The target was the beta subunit of a C-deglycosylation enzyme from Micrococcales.

Target sequence: MLASQIIEPGTLVATNDRVSVSVRMPWYRSLPLSSLTGIALSIDGVDVPRESITWKTTDGGSYLLDELAPRHDKWWFVLDSARIEGDLPDLPHGTEYEVHVHIGLHIPYLPVGEGFITIEEQDKKTMEMQMAL

Starting minibinder: QSIEEIEEELEKYFENELFDELFRNIYDPPSESEIELLLKVLEKLKVEYGLSDKEAKKIFVKVLMKVFKRRFPNR

Predicted complex (target, then binder):
């Protein structure tokens, strides 16, 4: 019943051996970036290296995945999309690409047992790669 | 009581009793009173419906997001 619509259609962009896509919040409220527990991106089954992935907020912030855990002060607002960007230097030939995204979250104000309520969502969409100028 | 019946009852509760409290301001972090409300719903699922922690979490998230997506259908 949770939204399977994490990937924003038509937002797959390539620039300088990097690829990016917009993603929607899979929770009903805004959350701090420290709530992100896992992020993965692949294009046509080719994994974007985790160490290359940046999370980009609408205010222009850019964070490596390893920088997210302490960021209680920066927010992913519920009706804003974020961008996930990372290295993909050997793009396959073609006009359409299959985008896979995984997003994991914990909900810091809903403790249960020794942890929190967690959200694990995946989405897969096929779309054209747009080339940024 | 079936899981489907529990989900329908919870859905109505979110829509009819809790809607304004939960969805009036989704941009800010939830207030202490909203958090208490959410925790009371989780407790209700466990105590009144006899659900395990795992079942209560799953139903809670599922139904809450269903109601949210109905209100904000472009998400």
């Amino acid at each position: 019943m949770l939204a399977s619509q994490i990937i924003e259609p038509g937002t797959l962009v390539a620039t300088n051996d990097r690829v990016s896509v917009s993603v929607r919040m899979p929770w009903y409220r805004s959350l701090p970036l420290s709530s992100l527990t896992g992020i993965a991106l692949s294009i046509d089954g080719v994994d974007v290296p985790r160490e290359s992935i940046t999370w980009k907020t609408t205010d222009g912030g850019s964070y490596l995945l390893d920088e997210l855990a302490p960021r209680h002060d920066k927010w992913w607002f519920v009706l804003d999309s974020a961008r996930i960007e990372g290295d993909l230097p050997d793009l396959p030939h073609g006009t359409e690409y299959e985008v896979h995204v995984h997003i994991g979250l914990h909900i810091p104000y809903l403790p249960v047992g020794e942890g929190f309520i967690t959200i694990e969502e995946q989405d897969k969409k096929t779309m054209e790669m747009q080339m940024a100028l | 009581q079936s899981i489907e019946e529990i989900e329908e009852e919870l859905e109505k509760y979110f829509e009819n009793e809790l809607f304004d409290e939960l969805f009036r301001n989704i941009y800010d972090p939830p207030s202490e009173s909203e958090i208490e409300l959410l925790l009371k719903v989780l407790e209700k699922l466990k105590v009144e419906y006899g659900l395990s922690d795992k079942e209560a979490k799953k139903i809670f998230v599922k139904v809450l997001m269903k109601v949210f997506k109905r209100r904000f259908p472009n998400r």

All the structures and binding effects described here were computed, not measured.

According to the prediction, the variant with binder mutations N25Q and L42D bound worse than the starting design, which remained the incumbent, the best design so far. The binder's N25 had hydrogen-bonded through its backbone to target R29, while L42, in the second helix, had rested against target I117. The variant could not be placed reliably on the target, but a charged aspartate beside a greasy isoleucine was a plausible liability.

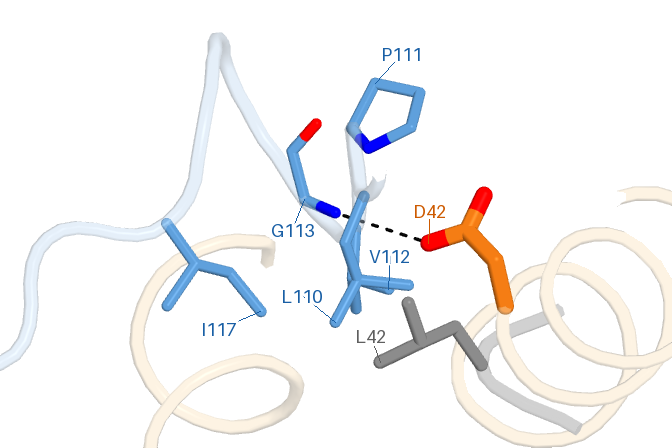
L42D near target L110, V112 and I117, with the old side chain in gray, the new one in orange and target residues in blue. Dashes in these pictures mark polar contacts in a single prediction; the description keeps to bonds found in a majority of the models.

When F60R and L64M were introduced, predicted binding weakened. Both sites lay in the binder's third helix, where F60 had touched target L110 and L64 had met target W27 and Y28. Again the binding mode was uncertain. Methionine kept the hydrophobic character, so the charged arginine was the likelier culprit.

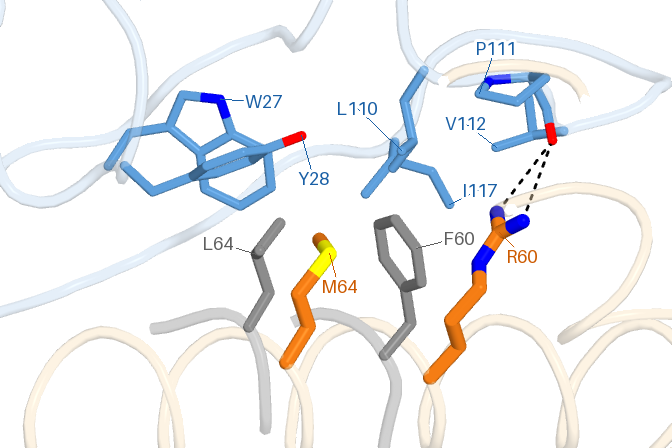
L64M and F60R with target W27, Y28 and L110.

The binder with F60W and R75I was a weaker predicted hit than the incumbent. Tryptophan added bulk where F60 had met target L110, and isoleucine could not reproduce the salt bridge from the binder's terminal R75 to target E8. Without a dependable model of the complex, neither explanation could be checked.

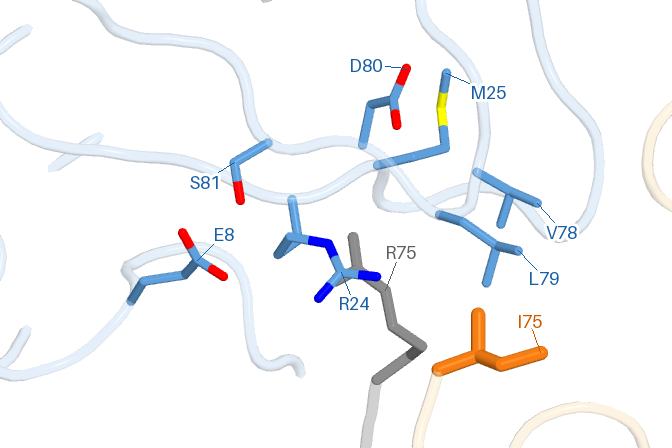
R75I near target E8, R24 and L79.

In silico, affinity declined with L64G and F68D. These mutations stripped the third helix of hydrophobic side chains that had covered target W27 and Y28, and no convincing pose emerged. Glycine also tends to destabilize helices, so the fold may have suffered along with the interface.

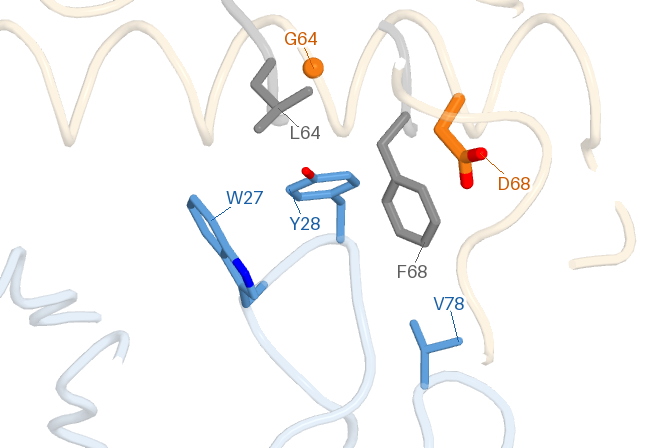
F68D and L64G beside target W27 and Y28.

The expected effect of F60M, V61I and R75M on affinity was detrimental. The binder's F60 and V61 had contacted target L110 and W27, respectively. Their replacements stayed hydrophobic but changed shape, while R75M removed the charge that had paired with target E8. The modelled arrangement was too uncertain to assign blame.

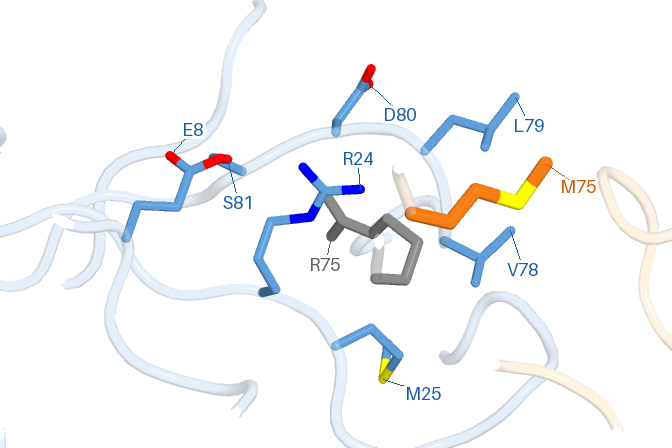
R75M near target E8, R24 and L79.

The variant with D28E, V41T and N74R was predicted to bind about as well as the incumbent, and was not kept. Binder E28 preserved a backbone hydrogen bond to target R29, and position 41 still made no lasting contact. The new R74 hydrogen-bonded to target S81 and formed a salt bridge with target E8, but sat near the like-charged target R24. Meanwhile, binder R75 lost its own bridge to E8, so the tail seemed merely to have traded one arginine's contacts for another's.

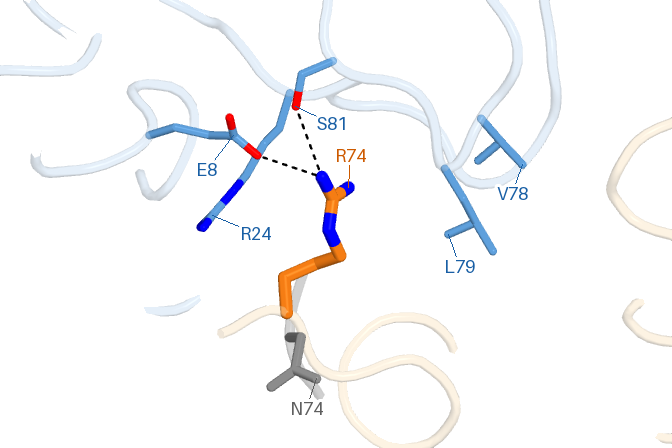
N74R with target E8, R24 and S81.

Introducing Y27Q and K57S greatly improved predicted binding, and this variant became the incumbent. In the loop between the binder's first two helices, Q27 kept the tyrosine's backbone hydrogen bond to target S30 and its contact with target L79. In the third helix, S57 only grazed target V112 and I117, against which the lysine had packed. Removing a charge from that hydrophobic patch may have helped, but the contacts did not explain so large a gain, and neither mutation was tested alone.

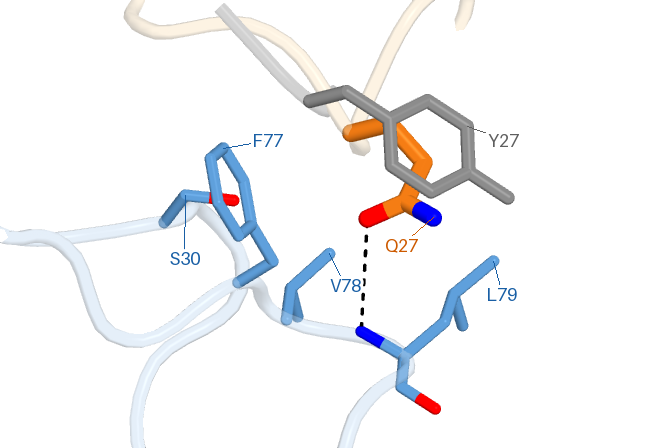
Y27Q beside target S30, V78 and L79.

The binder with N25D, L64F and F68Q was a far stronger predicted hit and took over as the incumbent, now carrying five mutations. Binder F64 presented an aromatic ring to target W27 and Y28. One helical turn away, Q68 still lay against Y28 but added hydrogen bonds to the backbone of target P26 and Y28, which a phenylalanine side chain cannot make. Binder D25 lost its backbone hydrogen bond to target R29, while Q27 gained one. Aromatic packing beside a well-placed amide was an attractive explanation, although the credit belonged to the set.

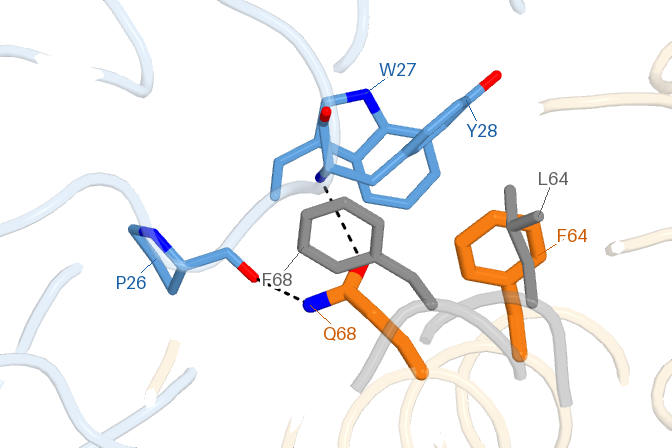
F68Q and L64F with target P26, W27 and Y28.

In silico, affinity fell sharply with D28G, F64L and N74R. The binder's D28 had packed against target R29 and S30 and hydrogen-bonded to S30; glycine offered only a backbone bond to R29. Binder L64 still reached target W27 and Y28, though with a smaller, nonaromatic surface. New hydrogen bonds from R74 to the backbone of target Q5 and M25 apparently could not compensate, and that arginine again sat near target R24.

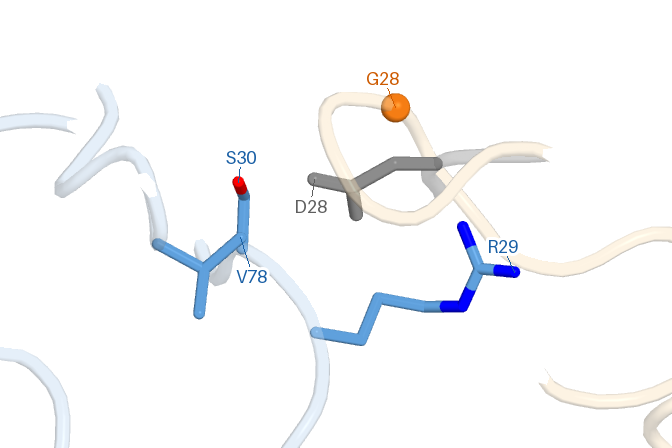
D28G near target R29, S30 and V78.

For F23M and R75L, essentially no effect on affinity was expected, and the incumbent stayed. Methionine preserved the contact between the binder's first helix and target Y28. Leucine also touched Y28, but gave up R75's hydrogen bonds to the backbone of target Q5, W27 and Y28. This suggested that the terminal arginine's polar contacts contributed little in this design.

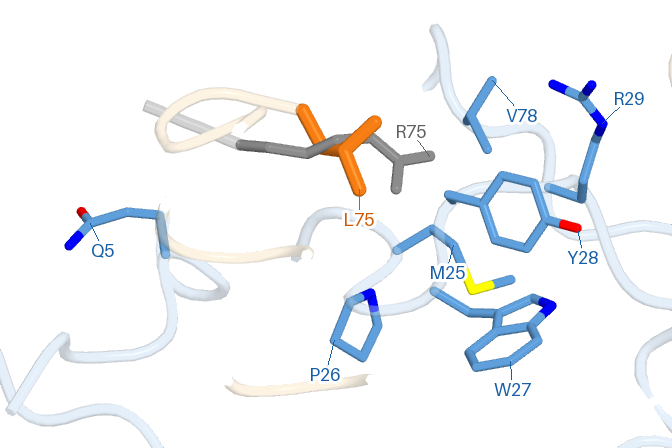
R75L near target Q5, W27, Y28 and V78.

According to the prediction, the variant with I26Y, L39Y and F64I bound far worse. Binder Y26 found target V78, and Y39, in the second helix, exchanged leucine's contact with target L110 for one with P111 and a hydrogen bond to the backbone of target Y109. Binder I64 still touched target W27 and Y28, but without a ring. The new contacts may have been poor substitutes for close hydrophobic fit.

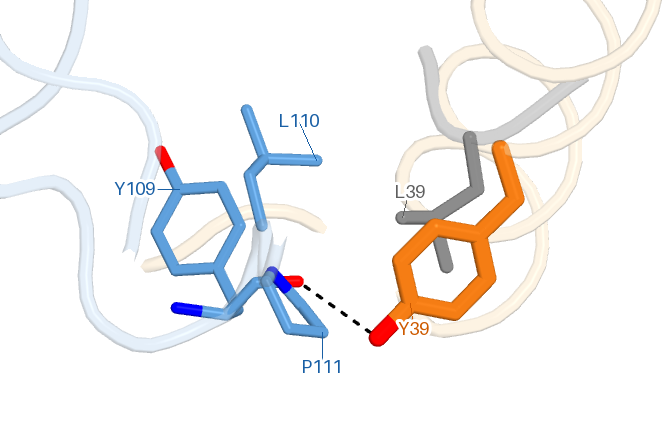
L39Y with target Y109, L110 and P111.

When F23G, Q27F and E34W were introduced, modelled binding weakened greatly. Glycine abandoned the contact with target Y28, and binder F27 lay against target V78 and L79 instead of hydrogen-bonding to target R29. In the second helix, E34 had both hydrogen-bonded to Y28 and formed a salt bridge with R29, whereas tryptophan merely packed against Y28. Extra aromatic surface seemed unable to replace what was lost around these two target residues.

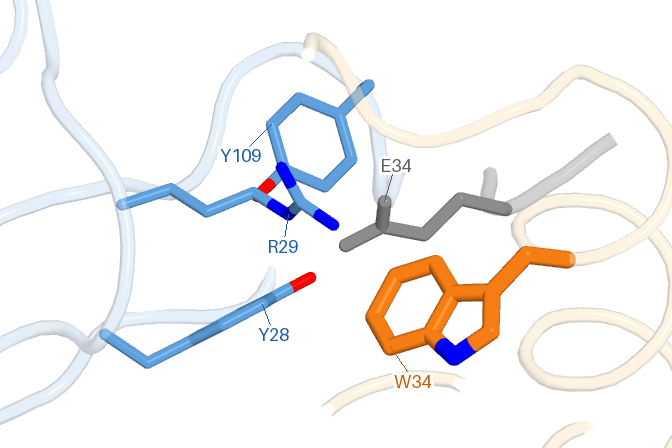
E34W beside target Y28, R29 and Y109.

The binder with I35E, L38S and Q68M was a much weaker predicted hit. In the second helix, E35 put a charge against target Y109, and the small S38 scarcely reached target L110. Binder M68 retained the contact with target Y28 but lost glutamine's hydrogen bonds to the target backbone. The variant had made hydrophobic contacts polar and a polar contact hydrophobic, and either could have been costly.

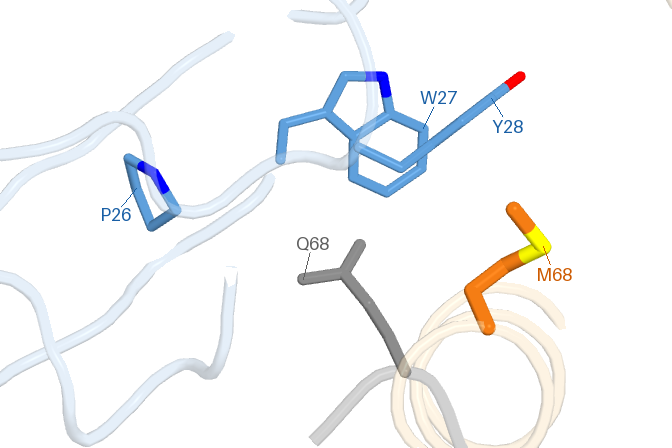
Q68M with target P26, W27 and Y28.

Computed affinity declined with L22G, E34Q and P73I. The binder's L22 had packed against target Y28 and hydrogen-bonded through its backbone to target R29; glycine did neither. Binder Q34, similar in size to glutamate but neutral, lost the salt bridge to R29 and the hydrogen bond to Y28, which fitted a need for an acid there. Position 73 in the tail had hardly engaged the target to begin with.

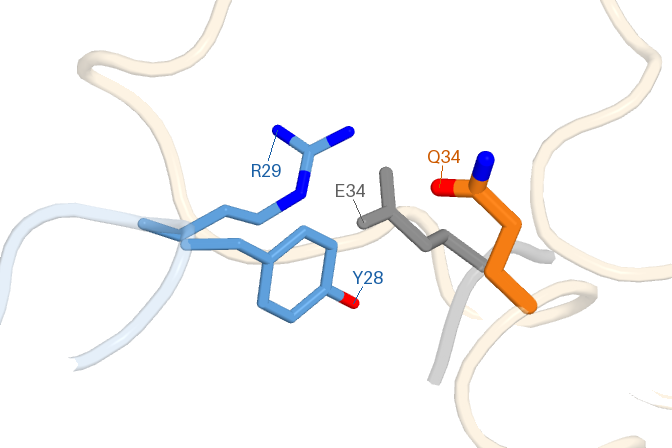
E34Q near target Y28 and R29.

The predicted effect of L22H, F23L and Q68R was detrimental. Binder H22 lost the contact with target Y28 and only brushed target R29, while L23 still reached Y28. Binder R68 hydrogen-bonded to the backbone of target M25, P26 and W27, so backbone bonding from this position did not guarantee a good result. Glutamine's particular geometry may have mattered, or the changes in the first helix may have dominated.

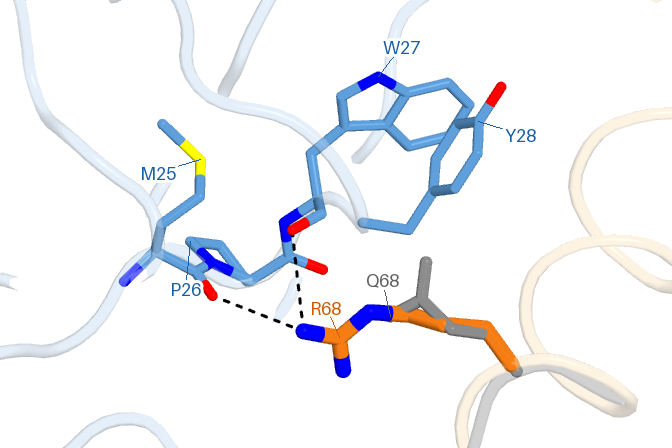
Q68R with target M25, P26, W27 and Y28.

The variant with P29W, K66M and N74H was predicted to bind worse than the incumbent. The binder's loop proline had touched target W75, and tryptophan extended that contact to target P32, P108 and Y109. Neither M66 nor H74 engaged the target consistently. Despite the broader footprint, the neighboring binder residues Q27 and D28 lost contacts with target R29 and S30, hinting that the rigid proline had helped shape the loop.

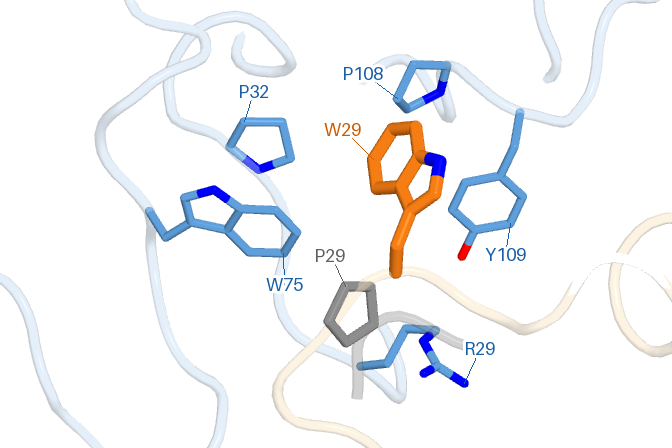
P29W among target P32, W75, P108 and Y109.

Introducing L22A, F64M and K69A weakened predicted binding. Binder A22 no longer reached the target, and M64 kept target W27 but lost Y28. In the third helix, K69 had lain along target L2, A3 and S4 and formed a salt bridge with target E121; alanine touched only target M1. Binder F23 also came away from Y28, so reduced coverage of that tyrosine probably contributed.

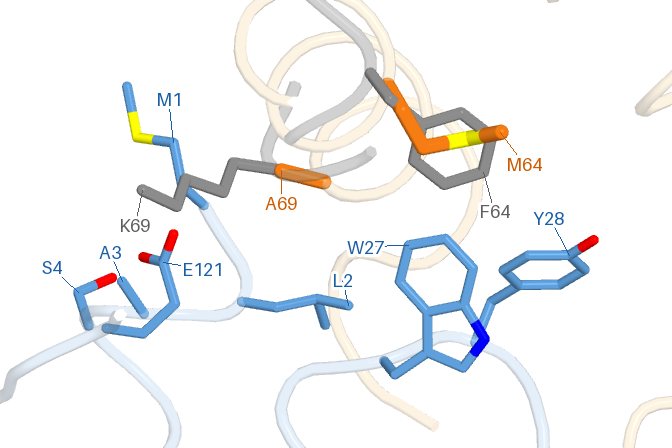
K69A and F64M with target L2, W27, Y28 and E121.

The binder with F60L and F64D was a far weaker predicted hit. These phenylalanines had covered target L110 and I117, and target W27 and Y28, respectively. Their replacements made only glancing contact with I117 and W27. The binder shifted on the target, and its L22 and F23 lost hold of Y28, suggesting that one or both rings had anchored the whole arrangement.

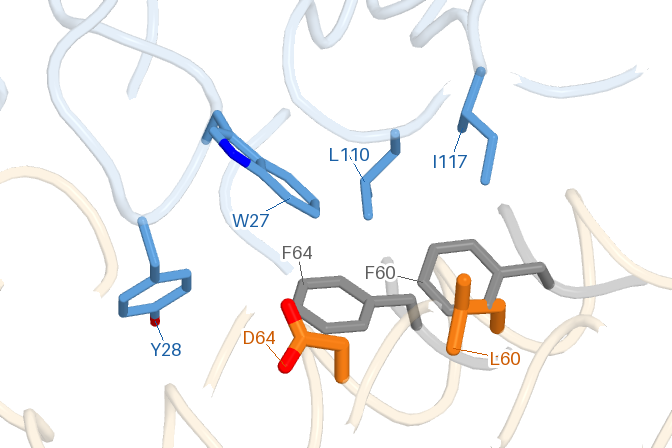
F64D and F60L with target W27, Y28, L110 and I117.

In silico, affinity declined with F64I and K69Y. Binder I64 kept contact with target W27 and Y28, but a branched aliphatic side chain probably fitted them less well than a flat ring. Binder Y69 touched target Q5, giving up the lysine's salt bridge to target E121 and its contacts with target L2, A3 and S4. Either change could have accounted for the decline.

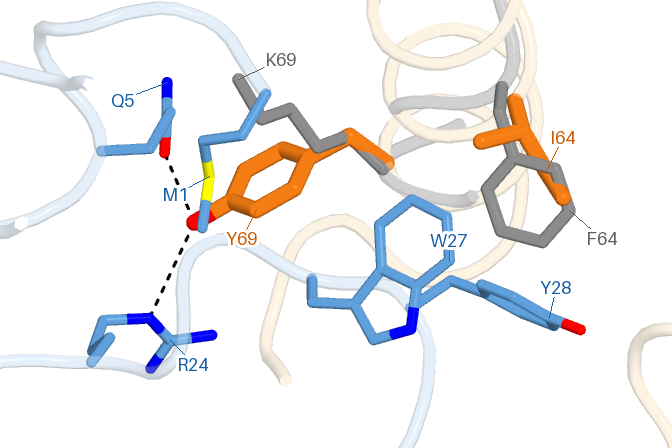
K69Y and F64I near target Q5, W27 and Y28, with the earlier binder superimposed on the new pose.

The best design overall was therefore the one carrying N25D, Y27Q, K57S, L64F and F68Q. It had a confidently modelled interface and was predicted to bind far better than the starting design.

Final sequence: QSIEEIEEELEKYFENELFDELFRDIQDPPSESEIELLLKVLEKLKVEYGLSDKEASKIFVKVFMKVQKRRFPNR

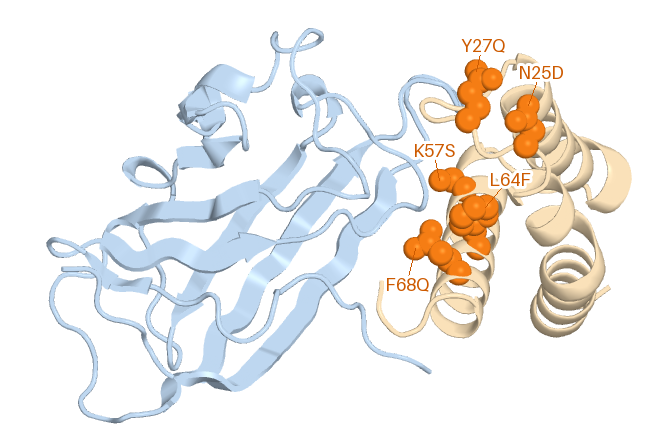
The final complex, with the target in pale blue, the binder in pale orange and side chains that differ from the start as orange spheres.

The predictions favored a binder that enclosed target W27 and Y28, with phenylalanine at binder position 64, hydrophobic support from L22 and F23, and glutamine at 68 to hydrogen-bond to the target backbone. Beside that site, they favored an acid at binder position 34 for target R29, and a loop with Q27, D28 and P29 running past target R29, S30 and W75. Along target Y109, L110 and I117, they favored the binder's hydrophobic I35, L38, L39, L42 and F60, with a small serine at 57 near target V112. Binder K69 supplied a positive partner for target E121, while positions 74 and 75 in the tail appeared more forgiving.

Because mutations always came in groups, these individual preferences remained inferences. The changes that the predictions argued against were placing charges on the hydrophobic contacts, shrinking the side chains around target Y28, losing the binder's phenylalanines at 60 and 64, and trading its salt bridges to target R29 and E121 or its loop contacts for extra bulk.